Fitting a nanobody to a DUF7734 domain-containing protein

How does a binder cover a surface that is both oily and polar? The site on this DUF7734 domain-containing protein from Cyanophyceae spreads over strands, loops and part of a helix, mixing leucines, phenylalanines and prolines with serines and charged residues. Burying the oily groups pays, but each polar group stripped of water needs a new partner.

The target sequence is: MTNLPSLAARLENYTLKYPQEILLVHTLIDGEEDMVLVFKGFSSSLIRPTAYDPEVPVLPETAVVTSIDQLKSPYQPQSPQYIAQNISLESFIAKITALGL

Our starting nanobody is: QVQLQESGGGLVQAGGSLRLSCAASGNIFSIEGTGWYRQAPGKERELVASITRRGLLDYADSVKGRFTISRDNAKNTVYLQMNSLKPEDTAVYYCAAPVLERDSSGYPIGALQEYWGQGTQVTVSS

The two are predicted to dock like this:
């Protein structure tokens, strides 16, 4: 029996299957804006410091995802190579569900 | 800056075992995880196994049940234990770590970088 994966895990799995892509996840955490890069199965915040405790999630379940951007790897912050921008969470989830993810 | 060095490759008979090591040095707190990749001649590089900073594991279907990835945080080293080796496992094996450079307090200070080792040859004879 397989547990349903969390949103964070589903996004990380996408980038494992498509390692040439990076996801930029725009979120609100406690009303504060954050951006989380998801790449090659990992997540890292562009704004918040990394917790030294590896048990602390980078993208918490309480985060409100406002949009997702798809970029080509590697991440170039001064010249991002977008595949798509401003994807709603619903649309992105539908896309990865159709891919069997 | 992060440096990765693979070791443990070599020649082994089919059915045998090898253990690869990926030792990390430098700004190790900025490493979000480590993956093992392999590339056979004339083929694309493919993910073999990965372990996240939180300890989540992933494996390619072709190696599940035969390969095990693990981490020794005291040595800053990630291992790939390869059992029941087949000639099809012959490839150059690379470790890679995506890094978002951070200061000592954990705040981001640079761009995302992808660090790769030099590779180690694994050859499985029949």
């Amino acid at each position: 029996m397989t547990n349903l994966p969390s949103l964070a895990a589903r996004l990380e799995n996408y980038t494992l299957k498509y390692p040439q892509e990076i996801l930029l996840v725009h979120t609100l955490i406690d009303g504060e804006e954050d951006m989380v890069l998801v790449f090659k199965g990992f997540s890292s915040s562009l704004i918040r410091p990394t917790a030294y405790d590896p048990e602390v999630p980078v993208l918490p379940e309480t985060a409100v995802v406002t949009s997702i951007d798809q970029l080509k790897s590697p991440y170039q912050p001064q010249s991002p190579q977008y595949i798509a921008q401003n994807i709603s969470l619903e649309s992105f989830i539908a896309k990865i569900t159709a891919l069997g993810l | 800056q992060v440096q990765l060095q693979e070791s443990g490759g070599g020649l082994v008979q089919a059915g045998g075992s090898l253990r690869l090591s990926c030792a990390a040095s430098g700004n190790i707190f900025s490493i979000e995880g480590t993956g093992w990749y392999r590339q056979a001649p004339g083929k694309e590089r493919e993910l073999v196994a990965s372990i996240t900073r939180r300890g989540l594991l992933d494996y390619a279907d072709s190696v599940k049940g035969r390969f095990t990835i693990s981490r020794d945080n005291a040595k800053n080293t990630v291992y790939l234990q390869m059992n029941s080796l087949k000639p099809e496992d012959t490839a150059v094996y690379y470790c890679a770590a995506p890094v978002l450079e951070r200061d000592s307090s954990g705040y981001p200070i640079g761009a995302l970088q992808e660090y790769w080792g030099q590779g180690t040859q694994v050859t499985v004879s029949s």

Every structure and binding outcome here is computed, not measured. Residues are numbered sequentially along each chain, without an antibody numbering scheme. All swaps are in the nanobody, whose binding loops are CDR1, CDR2 and CDR3. Each variant is compared with the working design, the best so far. At first that is the starting nanobody, which the model cannot place on the target with confidence.

Q: In the computational model, do P98A and P108L, both in CDR3, tighten or loosen the complex?

A: Neither; the modelled complex is about as strong as before. Replacing two prolines should free the loop's backbone, but the placement stays uncertain, and the swaps are not kept.

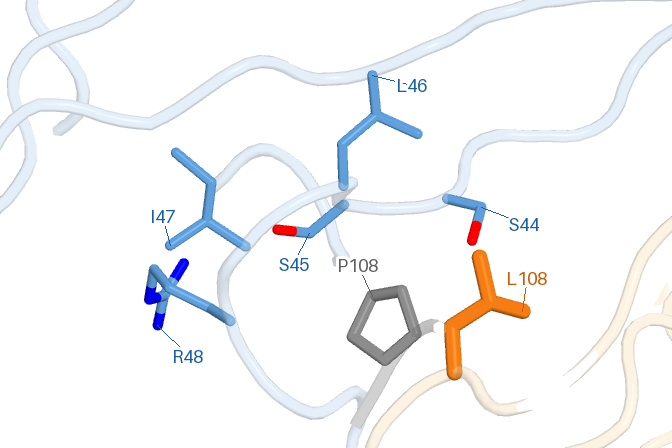
P108L near target Ser44 to Arg48, with the old side chain gray, the new one orange and target residues blue. Each close-up shows one of several predicted models, with close polar atoms joined by dashes; the text follows the consensus of the predictions, so the two can differ.

Q: Is predicted binding tighter or looser after E32F in CDR1?

A: Looser. A carboxylate gives way to an oily ring. Neither version docks reliably, so no contact explains the loss. Glu32 stays.

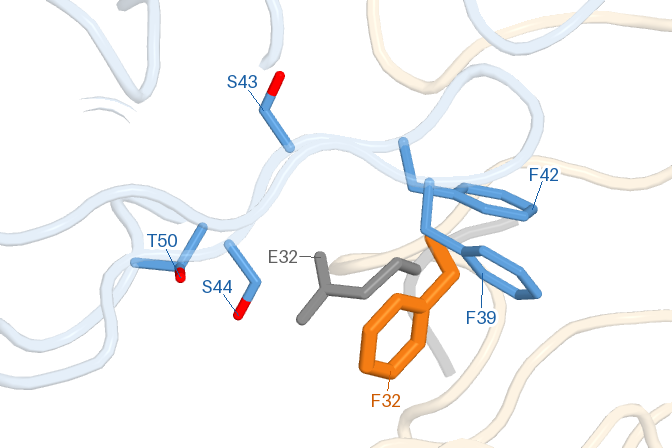
E32F near target Phe39, Phe42 and Ser44.

Q: Would L56I in CDR2 be predicted to mature affinity?

A: No, predicted affinity stays roughly flat. Isoleucine is just as oily but branches nearer the backbone. The docking remains unsettled, and we keep Leu56.

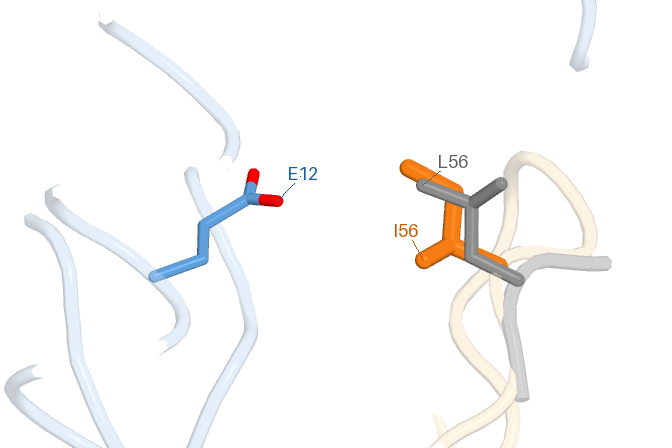
L56I near target Glu12.

Q: Which label fits the predicted effect of R54K in CDR2: beneficial, detrimental or neutral?

A: Neutral. Lysine preserves the positive charge, which may be why little changes, though there is no dependable interface to check that against. Arg54 remains.

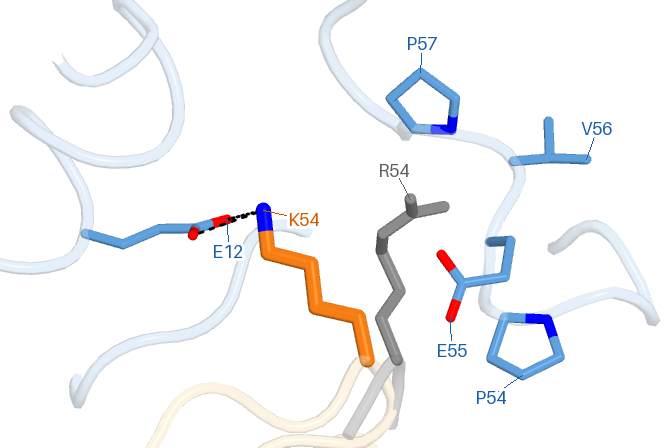
R54K near target Glu12 and Pro54 to Pro57.

Q: Would you kindly tell me whether the variant with E32T in CDR1 and P98V in CDR3 is predicted to bind more tightly or more loosely than the working design?

A: More loosely, so both are dropped. One swap removes a charge and the other a backbone constraint. With both made at once and no trustworthy complex, we cannot divide the blame.

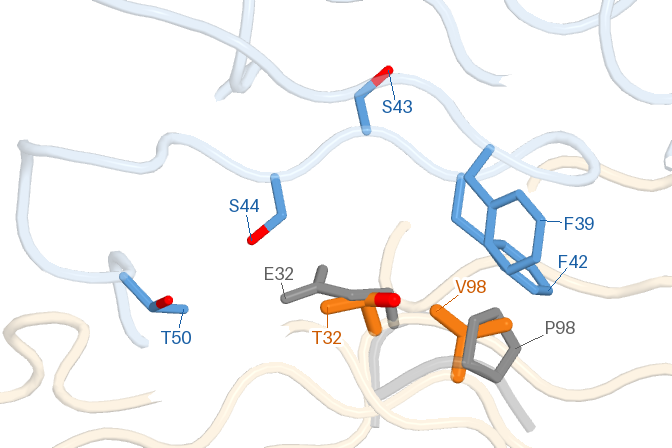
E32T and P98V near target Phe39, Phe42 and Ser44.

Q: Do A111Q and L112R in CDR3 tighten or loosen the modelled complex?

A: They loosen it and are discarded. Two neighboring nonpolar side chains become longer and polar, one of them charged. Losing oily surface could be the cost, but the docking is too uncertain to show it.

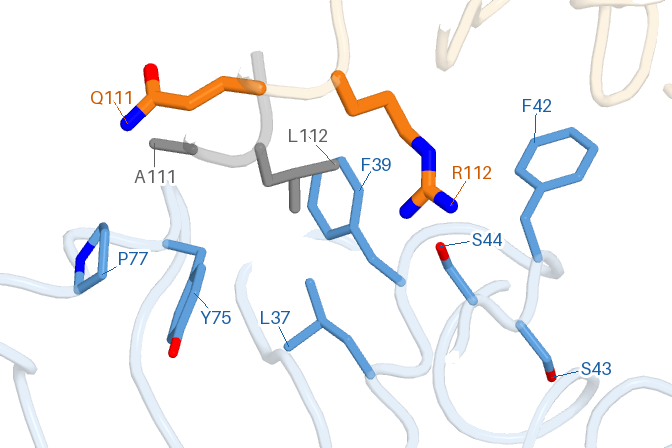
A111Q and L112R near target Leu37, Phe39, Phe42 and Pro77.

Q: Should we expect tighter or looser binding after S105M and Y107V in CDR3?

A: Looser. The loop trades a small hydroxyl for a flexible, greasy chain, and an aromatic ring for a short branch. No reliable contacts tell us which matters, and neither swap goes forward.

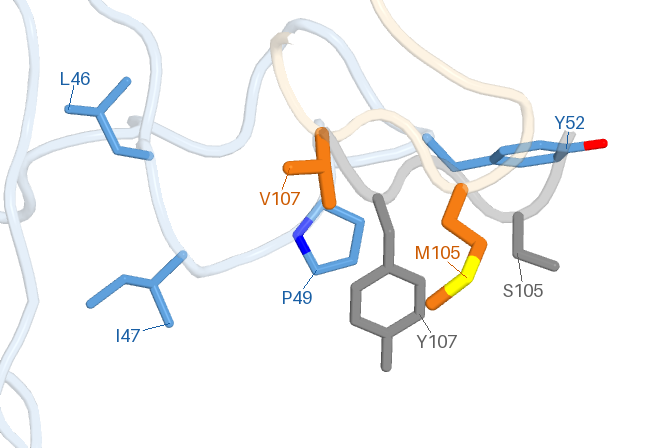
S105M and Y107V near target Leu46, Ile47, Pro49 and Tyr52.

Q: Would the model count R102L with Y107F, both in CDR3, as an affinity-maturing change?

A: No, the pair erodes predicted affinity and is set aside. Both swaps remove hydrogen-bonding groups, the guanidinium of Arg102 and the hydroxyl of Tyr107. The nanobody still has no settled position, and this variant cannot separate the two effects.

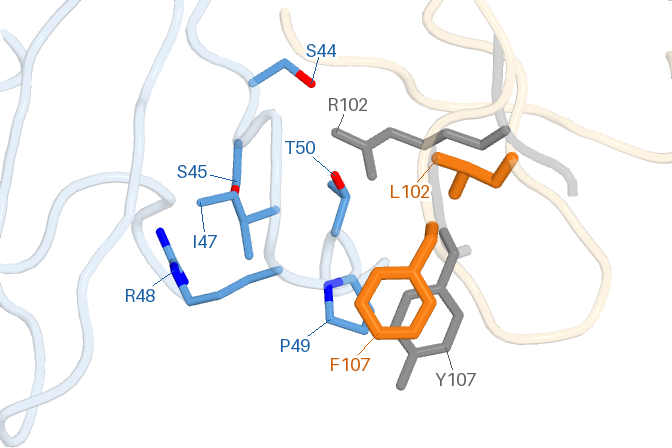
R102L and Y107F near target Ser44, Ser45 and Ile47 to Thr50.

Q: Is S104G in CDR3 predicted to be beneficial, detrimental or neutral?

A: Neutral. Glycine allows the backbone more conformations, but no convincing fit emerges. Ser104 stays.

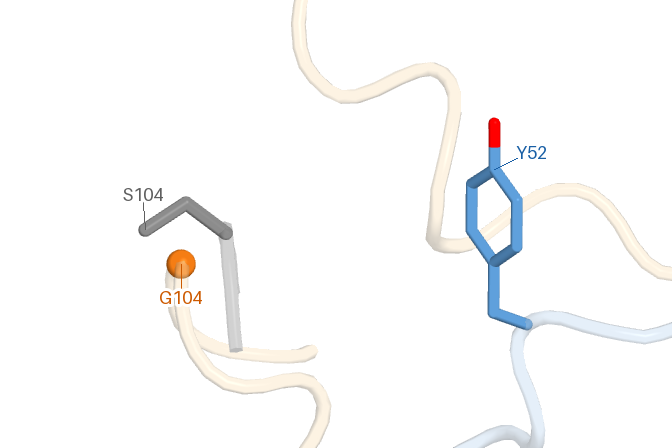
S104G near target Tyr52.

Q: Is the S105R variant, also changed in CDR3, expected to bind more tightly or more loosely than the working design?

A: Neither; it is predicted to bind about as well. A long, positive side chain replaces a small, neutral one without gaining any dependable partner. We keep Ser105.

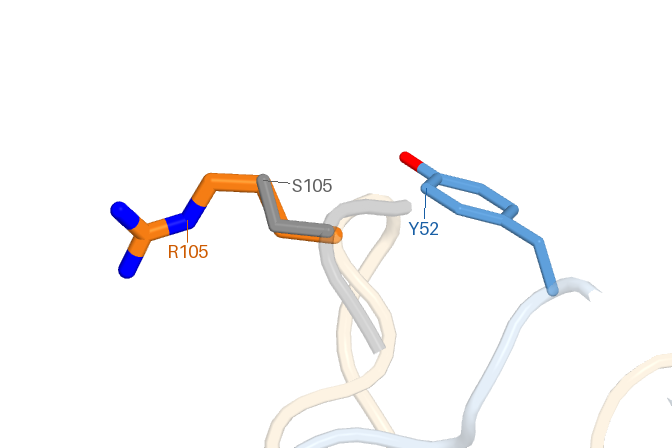
S105R near target Tyr52.

Q: In the model, does I51L in CDR2 tighten or loosen the complex?

A: Neither, to any real extent. The swap only moves a branch within an oily side chain, and the placement remains doubtful. Ile51 is retained.

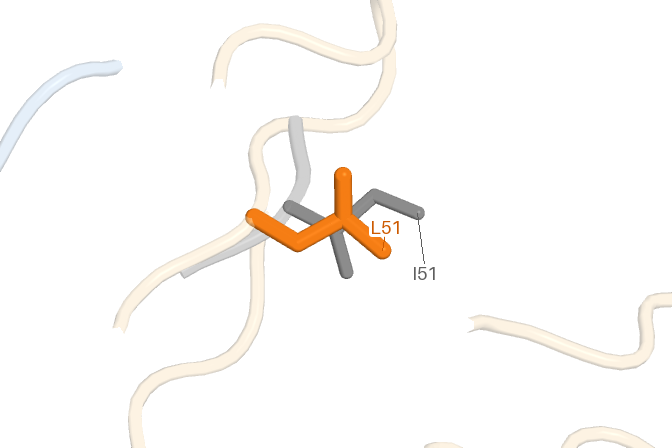
I51L, with no target residue close enough to be drawn.

Q: Is computed binding tighter or looser after R102L and L112F in CDR3?

A: Looser, and the pair is rejected. The loop loses a charge and gains an aromatic ring, without finding a credible fit. R102L has now appeared in two weaker pairs, which makes it a suspect but does not isolate it.

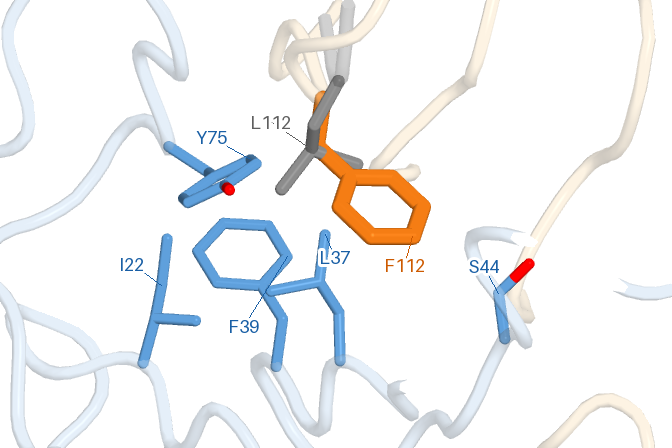
L112F near target Leu37, Phe39 and Tyr75.

Q: Would R102N by itself be expected to mature affinity?

A: No, it lowers predicted affinity. Asparagine can still form hydrogen bonds, but it is shorter and uncharged. Polarity alone seems insufficient at this CDR3 position, although there are no secure contacts to show why. Arg102 stays.

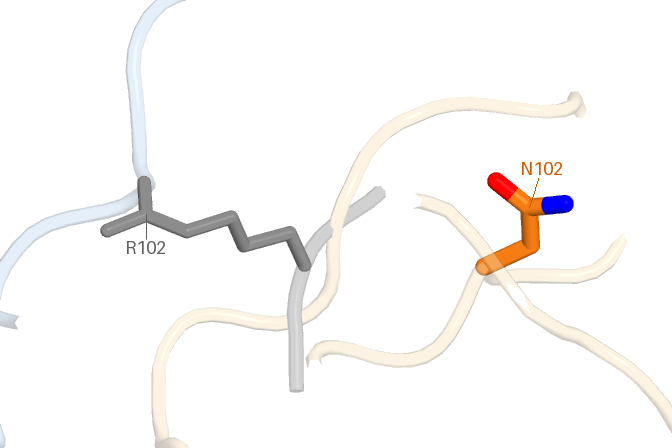
R102N, with the old binder laid onto the new pose and no target residue close enough to be drawn.

Q: Choose one label for the predicted effect of R102L alone: beneficial, detrimental or neutral.

A: Detrimental, so this swap could account for both earlier pairs that contained it. The docking is still unresolved, but a polar and an oily substitute both fall short, suggesting that arginine's reach or charge matters. The working design is still the starting nanobody.

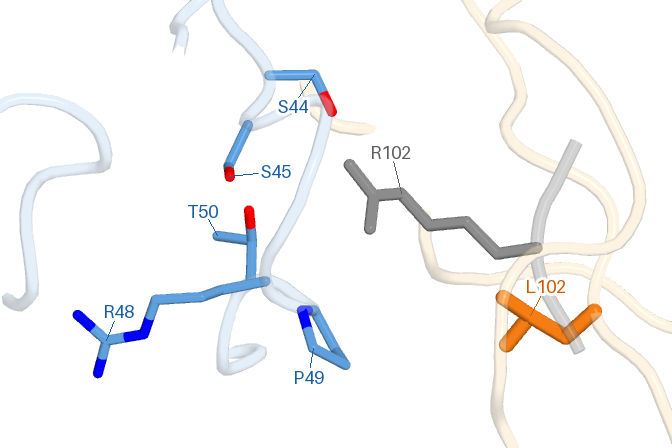
R102L near target Ser44, Ser45 and Arg48 to Thr50.

Q: Could you tell me whether the G33W variant, changed in CDR1, is predicted to bind more tightly or more loosely than the working design?

A: Far more tightly, and the model now places the nanobody with confidence. Gly33 had no side chain to offer. Trp33 lies against target Lys40 and Phe42 and forms a hydrogen bond to the backbone of Lys40. Tryptophan suits such a spot: its broad ring can cover a phenyl group and the hydrocarbon stem of a lysine, while its ring NH can donate a hydrogen bond. That combination plausibly anchors the complex. G33W enters the working design.

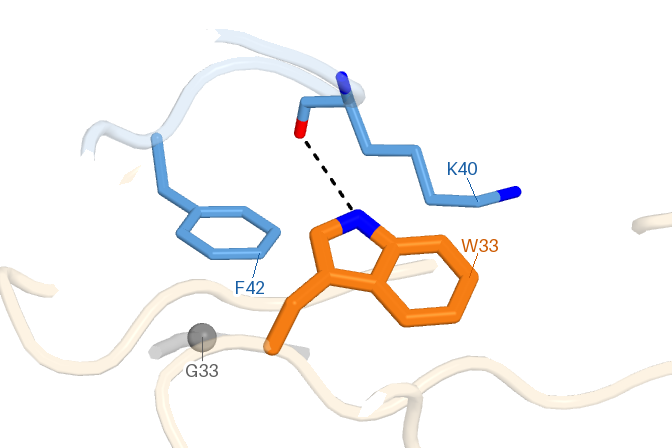
G33W with target Lys40 and Phe42.

Q: Does adding E32W next door in CDR1 tighten or loosen the modelled complex?

A: It loosens the complex greatly. In the working design, Glu32 rests against target Phe42; with Trp32, the nanobody loses its defined position altogether. Crowding is possible, but phenylalanine and, in a pair, the smaller threonine also fared worse here. The common thread may be loss of the carboxylate. Glu32 stays.

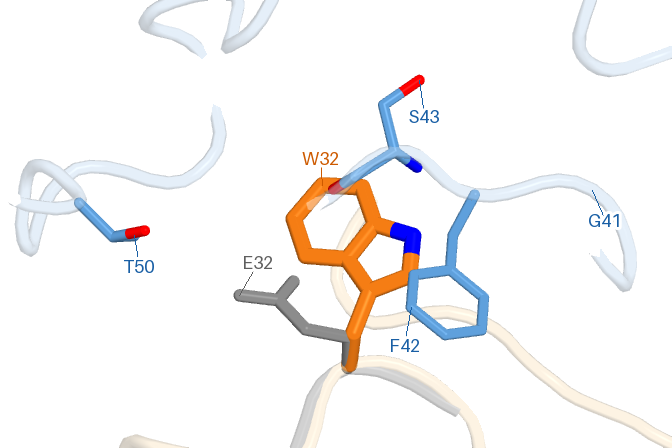
E32W, with the variant laid onto the earlier design's pose, near target Gly41, Phe42, Ser43 and Thr50.

Q: Is predicted binding tighter or looser after E114Y in CDR3?

A: Much looser, and the docking again becomes unreliable. Glu114 has no consistent contact with the target in the working design, so the contacts do not explain this. Its charge may help at a distance, or it may support the loop's shape. We keep it.

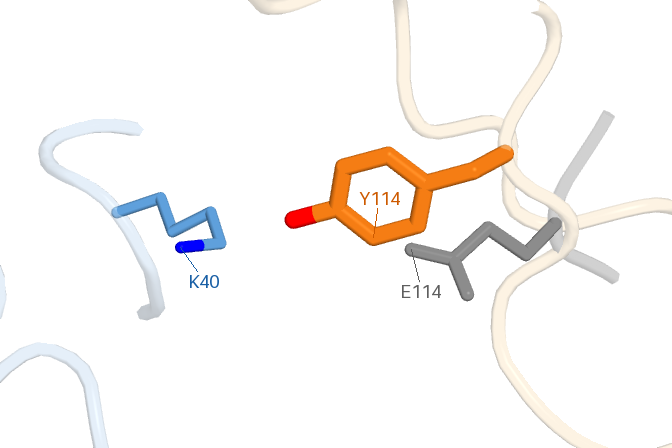
E114Y near target Lys40.

Q: Would P98D together with Y107R, both in CDR3, be predicted to mature affinity?

A: Yes, predicted affinity rises greatly. Pro98 sat against target Phe39, Lys40 and Phe42; Asp98 instead makes a salt bridge with Lys40, pairing opposite charges. Tyr107 lay on target Pro49; Arg107 instead leans on target Ile47 and hydrogen-bonds to its backbone.

The interface also shifts elsewhere. Binder Thr52 meets target Gly41, binder Arg54 forms a salt bridge with target Glu12, and binder Ala111 reaches target Pro77. Meanwhile binder Arg53 loses its hydrogen bonds to the backbone of target Ala51 and Tyr52, and its contact with target Pro54. This variant alone cannot credit either swap, and both join the working design.

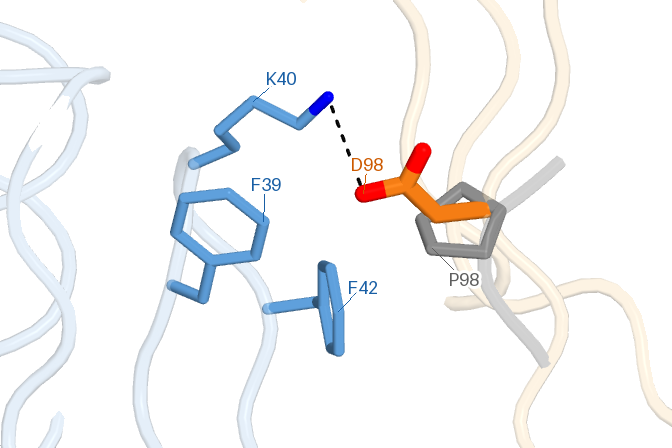
P98D with target Phe39, Lys40 and Phe42.

Q: Which label does the model give R107Y, which returns this CDR3 position to tyrosine: beneficial, detrimental or neutral?

A: Beneficial, and it is kept. Arginine's contact and hydrogen bond with target Ile47 go, and Tyr107 settles back on target Pro49. An aromatic face stacks well on a proline ring, which may be worth more than a hydrogen bond from a flexible chain. The result also separates the previous pair: P98D improves the design without Y107R, so the credit belongs to Asp98.

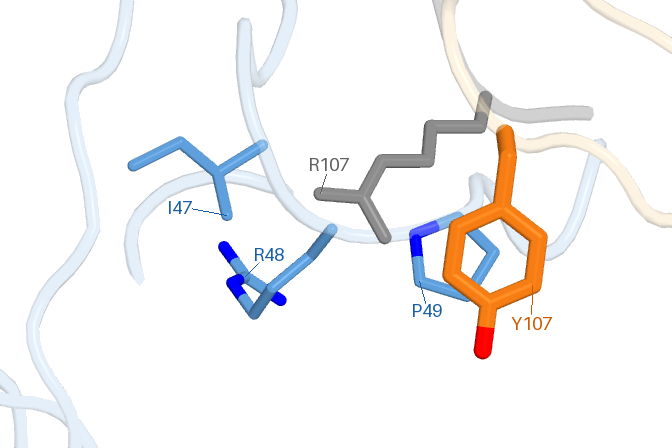
R107Y with target Ile47, Arg48 and Pro49.

That is the best design overall. It differs from the start only by G33W and P98D, has a confidently modelled interface, and is predicted to bind far better.

The final sequence is: QVQLQESGGGLVQAGGSLRLSCAASGNIFSIEWTGWYRQAPGKERELVASITRRGLLDYADSVKGRFTISRDNAKNTVYLQMNSLKPEDTAVYYCAADVLERDSSGYPIGALQEYWGQGTQVTVSS

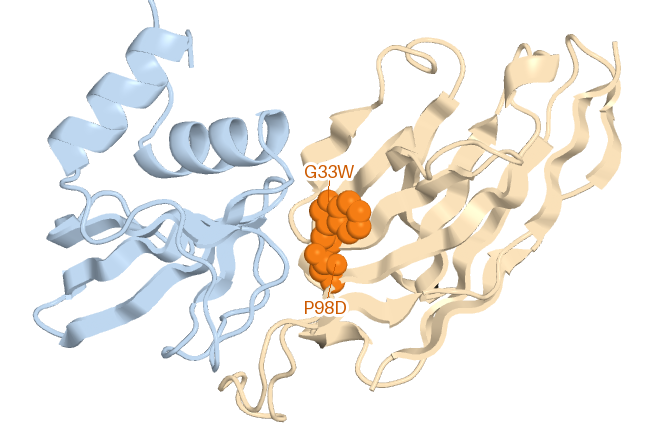
The whole final complex, with the target pale blue, the binder pale orange and the side chains that differ from the start as orange spheres.

So what does this target want? The predictions favor, above all, a binder that engages target Lys40 and Phe42 together. A tryptophan at binder position 33 covers both and bonds to the backbone, while an aspartate at 98 pairs with the lysine and touches Phe42. Binder Glu114 also forms a salt bridge with Lys40 in the final model, which may hint at why it was costly to replace.

Around target Ser44, the predictions favor polar partners. Binder Glu32 hydrogen-bonds to that serine while lying against Phe42. Binder Arg102 bonds to Ser44 and to the backbone of target Ser45 and Arg48, a span that leucine or asparagine is unlikely to match. Binder Gly106 adds a backbone-to-backbone hydrogen bond with target Thr50.

The oily patches take nonpolar or aromatic side chains. Binder Tyr107 covers target Pro49, and binder Leu112 fits against target Leu37, Phe39 and Phe42. Binder Leu100 and Pro108 meet target Leu46, and binder Phe29 meets target Tyr52. At the helix, binder Leu56 lies on target Leu16, and binder Arg54 pairs with target Glu12. Apart from Tyr107, these rest more on the final model than on the swaps, since those positions were changed only while the docking was uncertain, or not at all.

What the predictions disfavor is trading the binder's charged Glu32, Arg102 or Glu114 for uncharged side chains, even large aromatic ones at 32 and 114, or giving up the ring at 107 for arginine. They favor added bulk where glycine left room, and a negative charge within reach of the target's lysine.